# Reading an antibody interface on a bacterial regulatory-like domain

## The target and its site

The target is a carboxypeptidase-like regulatory domain-containing protein from Bacteroidota, possibly one domain of a longer protein. The binder is an antibody Fv, a heavy-chain and a light-chain variable domain. Every structure and every outcome below is computed by a prediction model; no assay has tested any of it, and whether any design really binds is unknown.

Target sequence: MKKLLYIFLFISFSAVSFSGNSDKEKKVIATTQKTLAGKITDVTGESIAGAKITINETGETFFADLEGNFKLTVKTDKVYSISINTIGFQPLEVKSNTLSLFSDLSLKELN

Starting design: VH: EVQLVESGGGLVQPGGSLRLSCAASGFTISARGIHWVRQAPGKGLEWVASILPSVEVTSYADSVKGRFTISADTSKNTAYLQMNSLRAEDTAVYYCARSRFNSLAYWGQGTLVTVSS VL: DIQMTQSPSSLSASVGDRVTITCRASQSINDRLAWYQQKPGKAPKLLIYSDDKLLSGVPSRFSGSRSGTDFTLTISSLQPEDFATYYCQQLLNVPVTFGQGTKVEIK

Structure prediction before any mutation:
């Protein structure tokens, strides 16, 4: 029954206690999201406000705040490509699996 | 000049509570990640908790989840670690640190917490 | 969770010696590796970030390198002030994890 009970499968990948099914245990099928967060900076570590952050595969867009900090959610079903763009800087592309909750991302200025 | 000053350490009985403070100067705490790292006597470094205040992100080590709460008061430029249900294994020097360059670039002097009967 | 395995746990060396400390990550962490120095009774100090970049004010005798998941801290000519405990640390994922430390002592 893959269709109607996916909600039941949130989060608990290591739990042995939810064995209400006599069927073989399966990993949670529901798409799990994780939070990525950090700061957009120049190469000297100074904050860059308002950089645009795009999950390339979905087109979802987020923005760094006035202090250069960002928070976004991304699915864990695969590795996503994330683009960071702002005026005056070279675009940066990173993979979602290279980010976590305290990730600094440095942009290089345009020549 | 960036500075971090911890306070609030002391002797407490098992099951007790304590609140640590990390007073920041030379930067605004809302703008940077703040981390608590502890070191038991004669042992290595262990990460405890982190906060990125402006986007309201927190994270905790499994050993402290449900017992410790990290927070920040931007009006006082201070981060806090509320420690409840303290255990003997929580005995350590507690450092607060500020991240930069994906690393803990600035550290306070530490404050000692002793959990003992 | 990402384990950081640091070796050796201790070493003895003389002033002027070349010292090498190794840290291995249990999985890829890209360049998200830092090195810290800690003297007794003091907070750790950041030396190297992004596996090979010296923090401003750190002497050039310190260097970092990476080969896959193996990271190396090198002190090219050990000085008296370099006798300390050194830690590696990853900040790719939570939980943030440190190596167990390497104590560098006077021979």
């Amino acid at each position: 029954m893959k269709k109607l009970l996916y909600i039941f499968l949130f989060i608990s990948f290591s739990a042995v206690s939810f064995s209400g099914n006599s069927d073989k245990e399966k990993k949670v099928i529901a798409t799990t999201q994780k939070t990525l967060a950090g700061k957009i900076t120049d190469v000297t570590g100074e904050s860059i406000a308002g950089a645009k952050i795009t999950i390339n595969e979905t087109g979802e867009t987020f923005f760094a705040d006035l202090e250069g900090n960002f928070k976004l959610t991304v699915k864990t079903d695969k590795v996503y490509s994330i683009s960071i763009n702002t005026i005056g800087f070279q675009p940066l592309e990173v993979k979602s699996n290279t980010l976590s909750l305290f990730s600094d991302l440095s942009l290089k200025e345009l020549n | 000049e960036v500075q971090l000053v911890e306070s609030g350490g002391g002797l407490v009985q098992p099951g007790g509570s304590l609140r640590l403070s990390c007073a920041a100067s030379g930067f605004t705490i809302s703008a940077r990640g703040i981390h608590w790292v502890r070191q038991a006597p004669g042992k290595g470094l262990e990460w405890v908790a982190s906060i990125l205040p402006s986007v309201e992100v927190t994270s905790y080590a499994d050993s402290v989840k449900g017992r410790f709460t990290i927070s920040a008061d931007t009006s006082k430029n201070t981060a806090y670690l509320q420690m409840n249900s303290l255990r003997a294994e929580d005995t350590a020097v507690y450092y607060c640190a500020r991240s930069r360059f994906n690393s803990l670039a600035y550290w306070g002097q530490g404050t000692l917490v002793t959990v003992s009967s | 969770d990402i384990q950081m395995t640091q070796s050796p746990s201790s070493l003895s060396a003389s002033v002027g010696d070349r010292v090498t400390i190794t840290c291995r990550a249990s999985q890829s962490i890209n360049d998200r590796l830092a090195w810290y120095q800690q003297k007794p009774g003091k907070a750790p100090k950041l030396l190297i970030y992004s596996d090979d970049k010296l923090l401003s004010g750190v002497p050039s005798r310190f260097s970092g390198s990476r080969s896959g998941t193996d990271f190396t801290l090198t002190i090219s000519s050990l000085q008296p002030e370099d006798f300390a405990t050194y830690y590696c640390q990853q900040l790719l994922n939570v939980p943030v994890t440190f190596g167990q430390g390497t104590k560098v002592e006077i021979k």

Residues are numbered sequentially along each chain, not by an antibody scheme. The site mixes several kinds of surface. Strand residues Ala37, Gly38, Lys39, Asn69, Phe70 and Lys71 form one part, with acidic Asp65 and Glu67 nearby. Leu101 and Phe102 offer hydrophobic surface, Asp104 offers a negative charge, and Asn97 to Ser100 lead into that stretch. In the starting model, the heavy chain covers most of the site and the light chain meets the Thr98 to Leu101 segment.

Each design below changes the working design, the best so far. Its mutations are kept only if the predicted outcome improves.

## Both chains around Thr98 to Phe102

Q: Say what heavy-chain Ser50Asp/Phe101Tyr with light-chain Leu91Ser/Leu92Gly does to the interaction with the target.

A: Nothing notable is predicted; the interaction holds, and the working design stays as it was. Heavy-chain residue 50 shifts from target Phe102 to Leu101, and residue 101 loses its packing against Thr44 but keeps a backbone hydrogen bond to Asp104. Light-chain Ser91 now rests on Phe102, while Gly92 gives up most of Leu92's contact with Thr98 and its backbone hydrogen bond to Ser100. Perhaps these gains and losses roughly cancel.

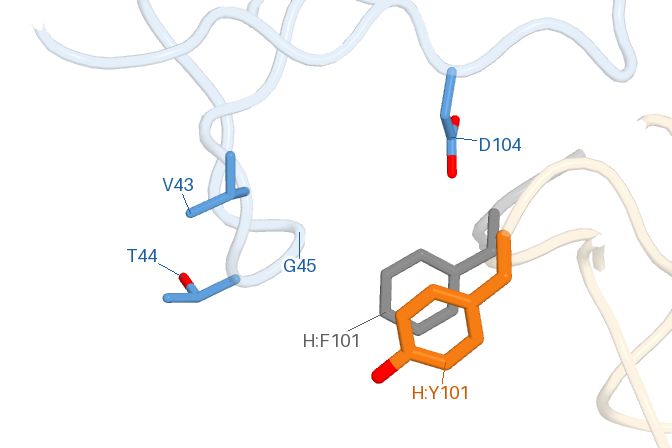
Close-up of heavy-chain Phe101Tyr with target residues Val43, Thr44, Gly45 and Asp104; the old side chain is gray, the new one orange and the target blue. The close-ups each come from a single predicted structure, whose polar contacts are dashed; the text counts only contacts that most of the models share.

Q: Is the binding of the binder to the target lower or higher after light-chain Arg32Tyr, in CDR-L1?

A: Lower, by prediction, so Arg32 stays. The arginine side chain hydrogen-bonds to the backbone of target Thr98, and the tyrosine side chain is modelled making the same bond. The swap removes a positive charge, but the listed contacts do not explain the drop.

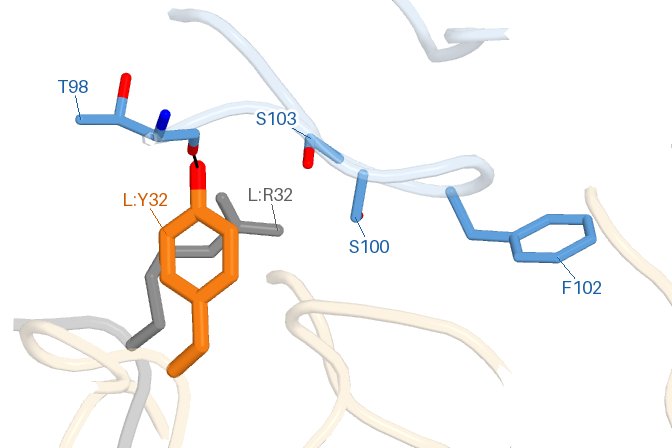
Close-up of light-chain Arg32Tyr with target residues Thr98, Ser100, Phe102 and Ser103.

Q: Would you expect light-chain Asn93Ile, in CDR-L3, to help this binder engage the target?

A: No, predicted engagement seems unaffected, and Asn93 stays. Asparagine only grazes target Ser100; isoleucine only grazes Asn97 and Ser100. Two backbone hydrogen bonds disappear elsewhere, from heavy-chain Ser30 to Asn69 and from light-chain Leu92 to Ser100, without a visible penalty. A residue this lightly involved probably has little influence.

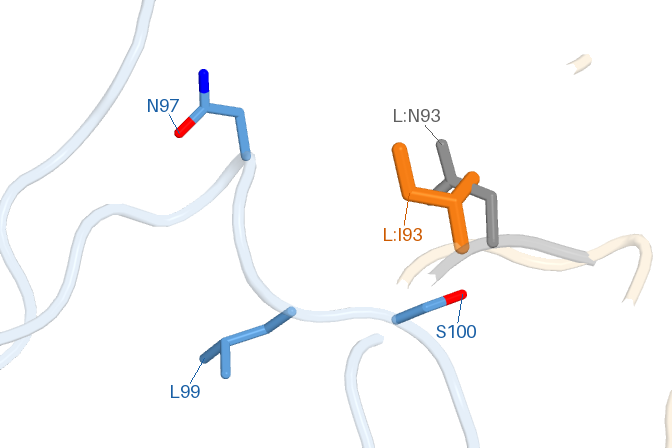
Close-up of light-chain Asn93Ile with target residues Asn97, Leu99 and Ser100.

## Lys39 and the Leu101–Phe102 surface

Q: Say what heavy-chain Arg32Tyr with light-chain Val94Tyr does to the interaction with the target.

A: It is predicted to tighten the interaction, and both mutations enter the working design. Heavy-chain Arg32 lies against target Lys39, positive beside positive; Tyr32 keeps the packing without the like charge. Light-chain Val94 touches only Leu101, whereas Tyr94 reaches Ser100, Leu101 and Phe102. Removing a repulsion and adding aromatic surface could both help, but the pair was modelled together, so neither can claim the gain.

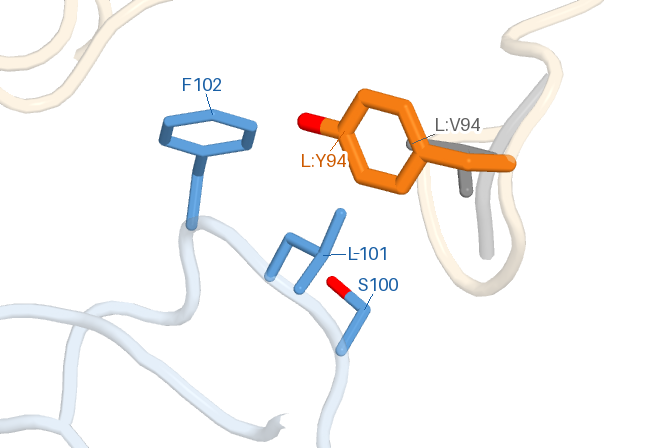
Close-up of light-chain Val94Tyr with target residues Ser100, Leu101 and Phe102.

Q: Is the binding of the binder to the target lower or higher after heavy-chain Ser50His/Ile51Trp with light-chain Leu92Asn/Tyr94Phe?

A: Far lower, by prediction, and all four are dropped. His50 still packs against target Phe102, but Trp51 loses even the light touch Ile51 had there. Asn92 swaps Leu92's packing on Thr98 and backbone hydrogen bond to Ser100 for glancing contacts, and Phe94 no longer reaches Ser100. The bulk of Trp51 may disturb the loop, though the four changes cannot be separated.

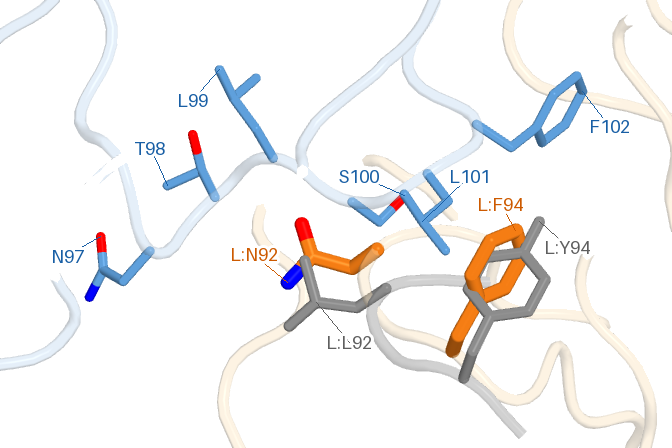
Close-up of light-chain Leu92Asn and Tyr94Phe with target residues Asn97, Thr98, Leu99, Ser100, Leu101 and Phe102.

Q: Would you expect heavy-chain Leu52Pro with light-chain Arg32Met/Leu91Asn/Leu92Asp to help this binder engage the target?

A: No, it should hinder engagement severely, according to the prediction, and the working design is unchanged. The model no longer places the binder reliably, so there are no new contacts to read. At stake are Leu52's packing on target Gly38, Asn69 and Phe102, Arg32's bond to the Thr98 backbone, Leu91's backbone bond to Ser100, and Leu92's contacts with Thr98 and Ser100. Losing hydrophobic side chains at 52 and 92 plausibly contributes, but no single change can be blamed.

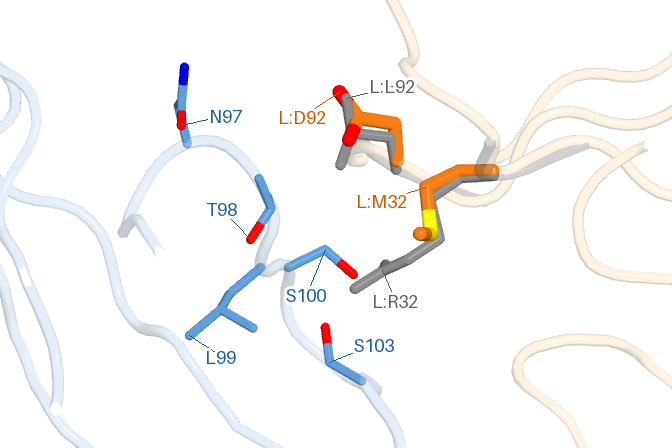
Close-up of light-chain Arg32Met and Leu92Asp, laid onto the earlier design's pose, with target residues Asn97, Thr98, Leu99, Ser100 and Ser103.

## The heavy-chain loops from Glu67 to Asp104

Q: Say what heavy-chain Ala31Ser with light-chain Asn30Asp does to the interaction with the target.

A: It is predicted to loosen the interaction, so neither mutation is kept. Ser31 repeats everything Ala31 did: backbone hydrogen bonds to target Lys39 and Asn69, and packing against Glu67. Light-chain residue 30 goes from brushing Asn97 and Thr98 to brushing Thr98 alone. These contacts hardly account for the loss, and the pair leaves its source open.

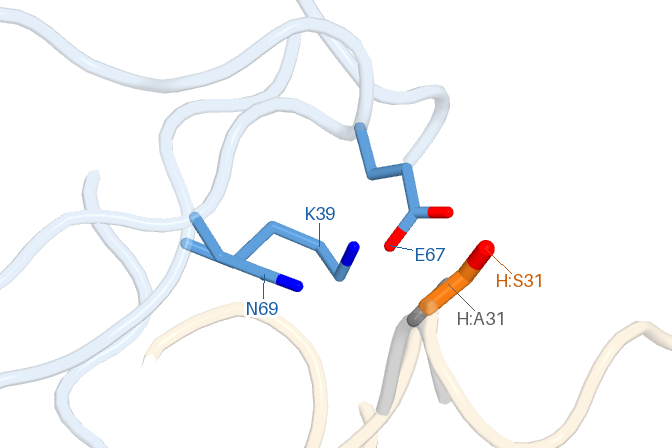
Close-up of heavy-chain Ala31Ser with target residues Lys39, Glu67 and Asn69.

Q: Is the binding of the binder to the target lower or higher after heavy-chain Ser59Asn, in CDR-H2?

A: Far lower, by prediction, and Ser59 stays. Serine sits lightly beside target Leu101 and Phe102. Asparagine presses against Leu101, while neighboring Val57 loses its contact with Phe102; Asn102 gains one with Ser103. A likely reason is that a larger polar side chain crowds a hydrophobic spot.

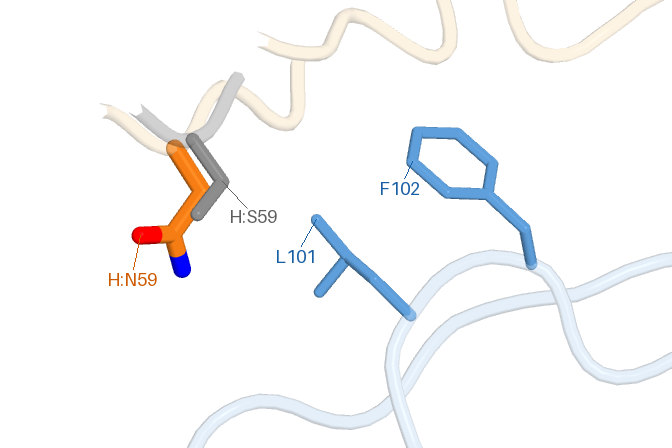
Close-up of heavy-chain Ser59Asn with target residues Leu101 and Phe102.

Q: Would you expect heavy-chain Ser99Gln, in CDR-H3, to help this binder engage the target?

A: Yes, it should help, by prediction, and Gln99 joins the working design. Ser99 has no lasting contact with the target. The glutamine side chain hydrogen-bonds to the backbone of target Phe102 and to Asp104, and also packs against Asp104. Its longer, polar side chain probably reaches partners that serine cannot. As the only change, it earns the credit.

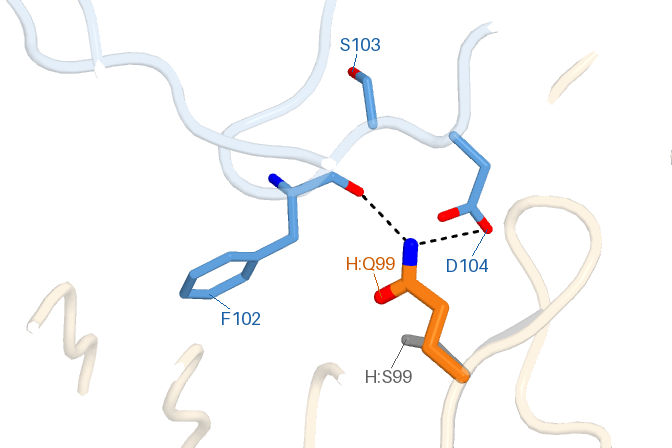
Close-up of heavy-chain Ser99Gln with target residues Phe102, Ser103 and Asp104.

Q: Say what heavy-chain Asn102Val, also in CDR-H3, does to the interaction with the target.

A: It is predicted to loosen the interaction drastically, and Asn102 stays. Asparagine meets target Asp104 with both its backbone and its side chain: a backbone hydrogen bond, a side-chain hydrogen bond to the Asp104 backbone, and close packing. With valine, the model cannot settle on a dependable placement. Valine's side chain cannot hydrogen-bond, which is the likeliest reason.

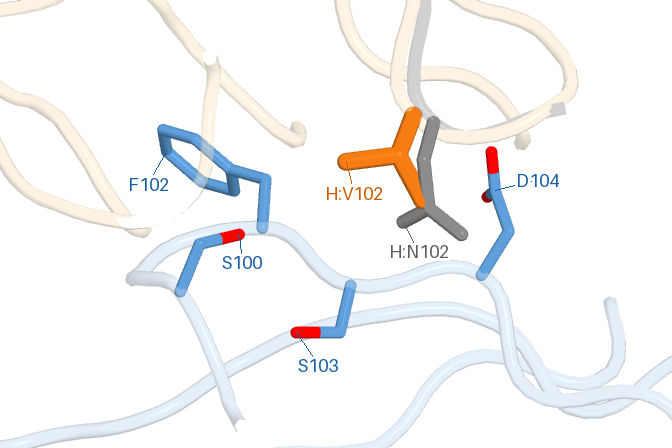
Close-up of heavy-chain Asn102Val, laid onto the earlier design's pose, with target residues Ser100, Phe102, Ser103 and Asp104.

## The strand face and the Asp104 end

Q: Is the binding of the binder to the target lower or higher after heavy-chain Val55Gln/Val57Gln, in CDR-H2?

A: Far lower, by prediction, and both valines stay. Val55 packs along target Asn69, Phe70 and Lys71 and makes a backbone hydrogen bond to Lys71; Val57 covers Ala37, Lys71, Leu101 and Phe102. With two glutamines the modelled placement becomes unreliable. Polar side chains probably suit this largely hydrophobic packing poorly, though the two positions were not tested apart.

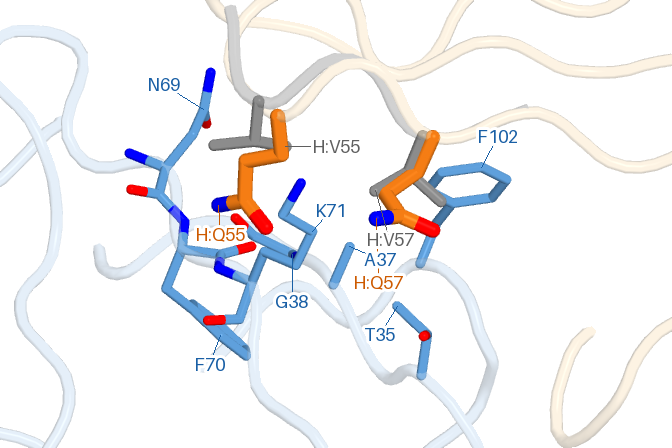
Close-up of heavy-chain Val55Gln and Val57Gln, laid onto the earlier design's pose, with target residues Thr35, Ala37, Gly38, Asn69, Phe70, Lys71 and Phe102.

Q: Would you expect heavy-chain Ser30Asn/Tyr32Lys/Asn102Gly with light-chain Leu91Phe to help this binder engage the target?

A: No, it should hinder engagement badly, by prediction, and none is kept. Asn30 does gain a hydrogen bond to target Glu67. Against that, Lys32 puts a positive charge near Lys39, Gly102 keeps only the backbone bond to Asp104, and Gln99 loses its packing there. Light-chain residue 91 merely grazes Ser100 before and after. Like charges and a missing side chain are plausible causes, not isolated ones.

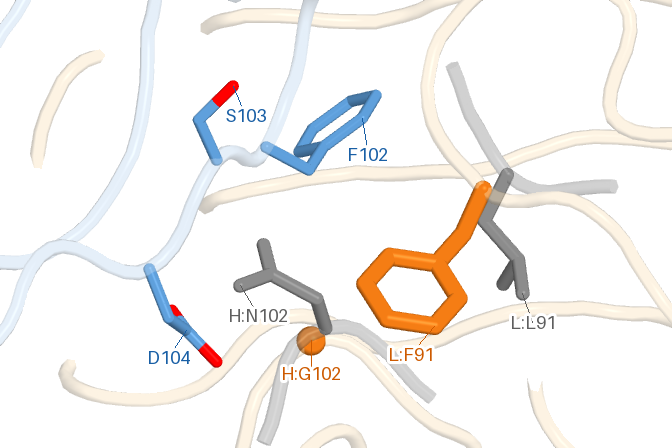
Close-up of heavy-chain Asn102Gly and light-chain Leu91Phe with target residues Phe102, Ser103 and Asp104.

Q: Say what heavy-chain Phe101Asn with light-chain Leu92Lys does to the interaction with the target.

A: It is predicted to loosen the interaction, and the working design stands. Asn101 keeps Phe101's backbone hydrogen bond to target Asp104. Lys92 retains the packing on Thr98 and adds a side-chain bond to the Asn97 backbone and a backbone bond to Ser100, yet light-chain Arg32 loses its bond to the Thr98 backbone. That loss may matter, but the overall drop is not clearly explained.

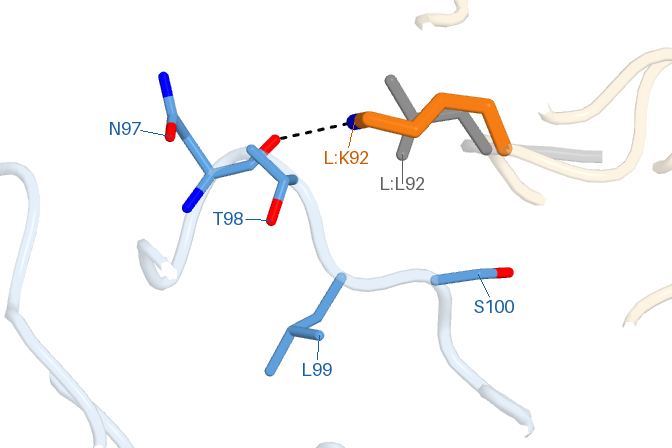
Close-up of light-chain Leu92Lys with target residues Asn97, Thr98, Leu99 and Ser100.

Q: Is the binding of the binder to the target lower or higher after heavy-chain Leu52Lys/Asn102Lys?

A: Far lower, by prediction, and both original residues stay. Leu52 packs against target Gly38, Asn69 and Phe102, and Asn102 holds Asp104. The variant has no trustworthy placement, so its contacts cannot be compared. A charged side chain is a doubtful substitute for leucine against Phe102, but the two lysines arrived together.

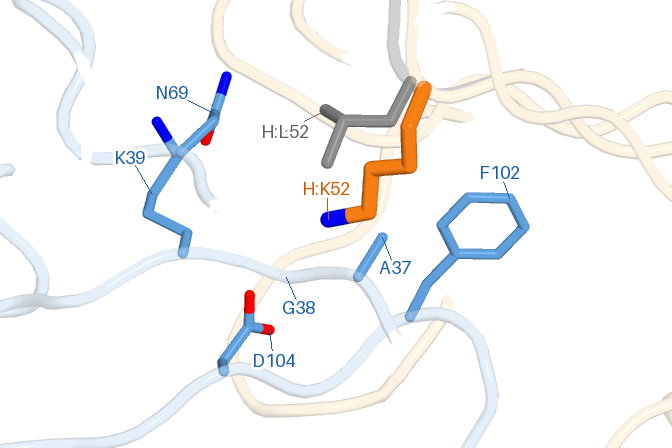
Close-up of heavy-chain Leu52Lys, laid onto the earlier design's pose, with target residues Ala37, Gly38, Lys39, Asn69, Phe102 and Asp104.

Q: Would you expect heavy-chain Tyr32Ile/Thr58Ala/Asn102Asp with light-chain Asn30Arg to help this binder engage the target?

A: No, it should hinder engagement strongly, by prediction, and all four are discarded. The model again loses a dependable placement. Before the change, Tyr32 packs against target Lys39, Thr58 lightly meets Leu101 and Phe102, Asn102 holds Asp104, and light-chain Asn30 grazes Thr98. Asp102 would bring a negative charge toward negative Asp104, a plausible problem that this group cannot isolate.

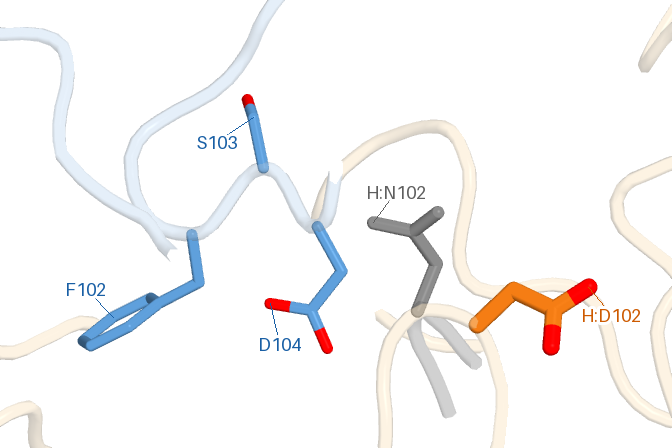
Close-up of heavy-chain Asn102Asp with target residues Phe102, Ser103 and Asp104.

## CDR-H3 and CDR-L1 together

Q: Say what heavy-chain Gln99Val with light-chain Arg32Thr does to the interaction with the target.

A: It is predicted to loosen the interaction greatly, so Gln99 and Arg32 stay. Val99 only skims target Asp104, losing glutamine's hydrogen bonds to Asp104 and the Phe102 backbone. Thr32 loses contact with Thr98 altogether. The backbone bonds from heavy-chain Phe101 and Asn102 to Asp104 vanish too. Losing polar side-chain partners in both loops probably hurts, in unknown shares.

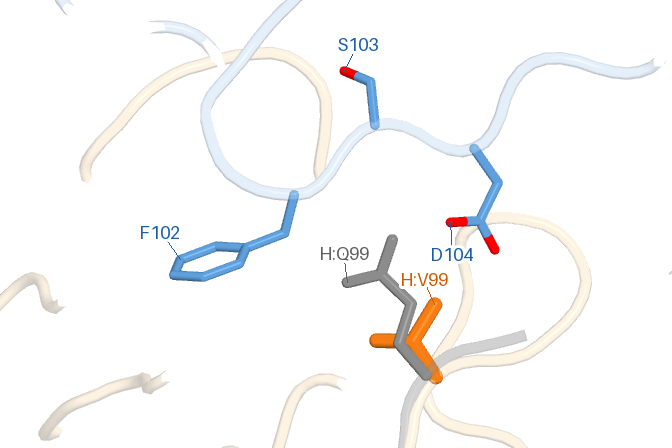
Close-up of heavy-chain Gln99Val with target residues Phe102, Ser103 and Asp104.

Q: Is the binding of the binder to the target lower or higher after heavy-chain Ala31Ser/Phe101Asn with light-chain Asn30Leu/Leu91Tyr?

A: Higher, by prediction, and all four enter the working design. Ser31 and Asn101 reproduce the contacts of the residues they replace, and Tyr91 still only grazes target Ser100. The clearest local gain is Leu30, which packs against Thr98 where Asn30 merely brushed it; heavy-chain Val57 loses Leu101. Added hydrophobic contact may help, but the credit belongs to the group.

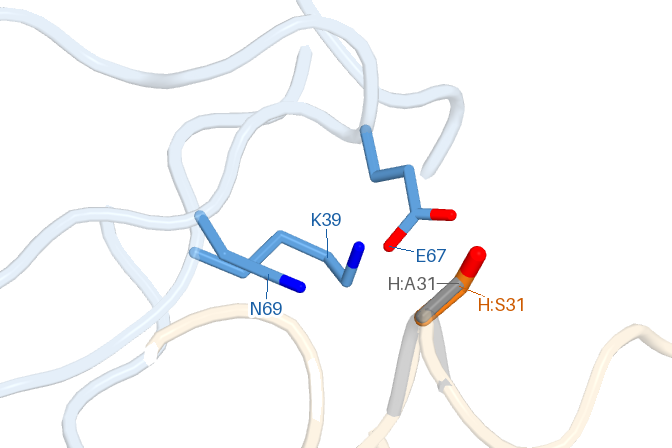
Close-up of heavy-chain Ala31Ser with target residues Lys39, Glu67 and Asn69.

This last working design is the overall best, predicted to be far better than the start, with a confidently modelled interface.

Final design: VH: EVQLVESGGGLVQPGGSLRLSCAASGFTISSYGIHWVRQAPGKGLEWVASILPSVEVTSYADSVKGRFTISADTSKNTAYLQMNSLRAEDTAVYYCARQRNNSLAYWGQGTLVTVSS VL: DIQMTQSPSSLSASVGDRVTITCRASQSILDRLAWYQQKPGKAPKLLIYSDDKLLSGVPSRFSGSRSGTDFTLTISSLQPEDFATYYCQQYLNYPVTFGQGTKVEIK

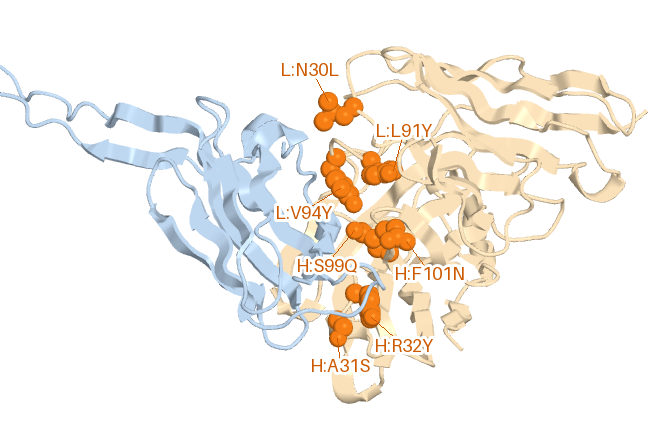
The whole final complex, with the target pale blue, the binder pale orange, and the side chains that differ from the start shown as orange spheres.

## What this target wants from a binder

The predictions favor a heavy chain that holds Asp104 with polar side chains. Asn102 is the firmest requirement: valine alone is predicted to be ruinous, and glycine, lysine and aspartate each appear in strongly losing groups. Gln99 is the clearest single improvement, and valine there falls in a losing pair.

Across the strands and Phe102, the predictions favor hydrophobic residues at heavy-chain 52, 55 and 57. Proline and lysine at 52, and paired glutamines at 55 and 57, all accompany large losses. Residue 59 is best kept small, since asparagine alone is heavily penalized. Beside Lys39, tyrosine at heavy-chain 32 looks suitable and positive charge looks unwise, though every test there came with other changes.

On the light chain, Arg32 is worth keeping: tyrosine alone is predicted to be worse, even with the same listed bond. Tyr94 against Leu101 and Phe102, and Leu30 against Thr98, both arrived in winning groups, so their individual value is likely but unproven. Leu92 remains a sensible choice; its replacements never gave a predicted gain, although glycine sat in a neutral group. Position 93 appears tolerant of isoleucine.

Some positions stay unsettled. Ser31 and Asn101 on the heavy chain each appear in one losing and one winning group, and light-chain 91 has only been changed in company. The safest reading is to protect the Asp104 hydrogen bonds and the hydrophobic heavy-chain packing first, and to avoid like charges near Lys39 and Asp104.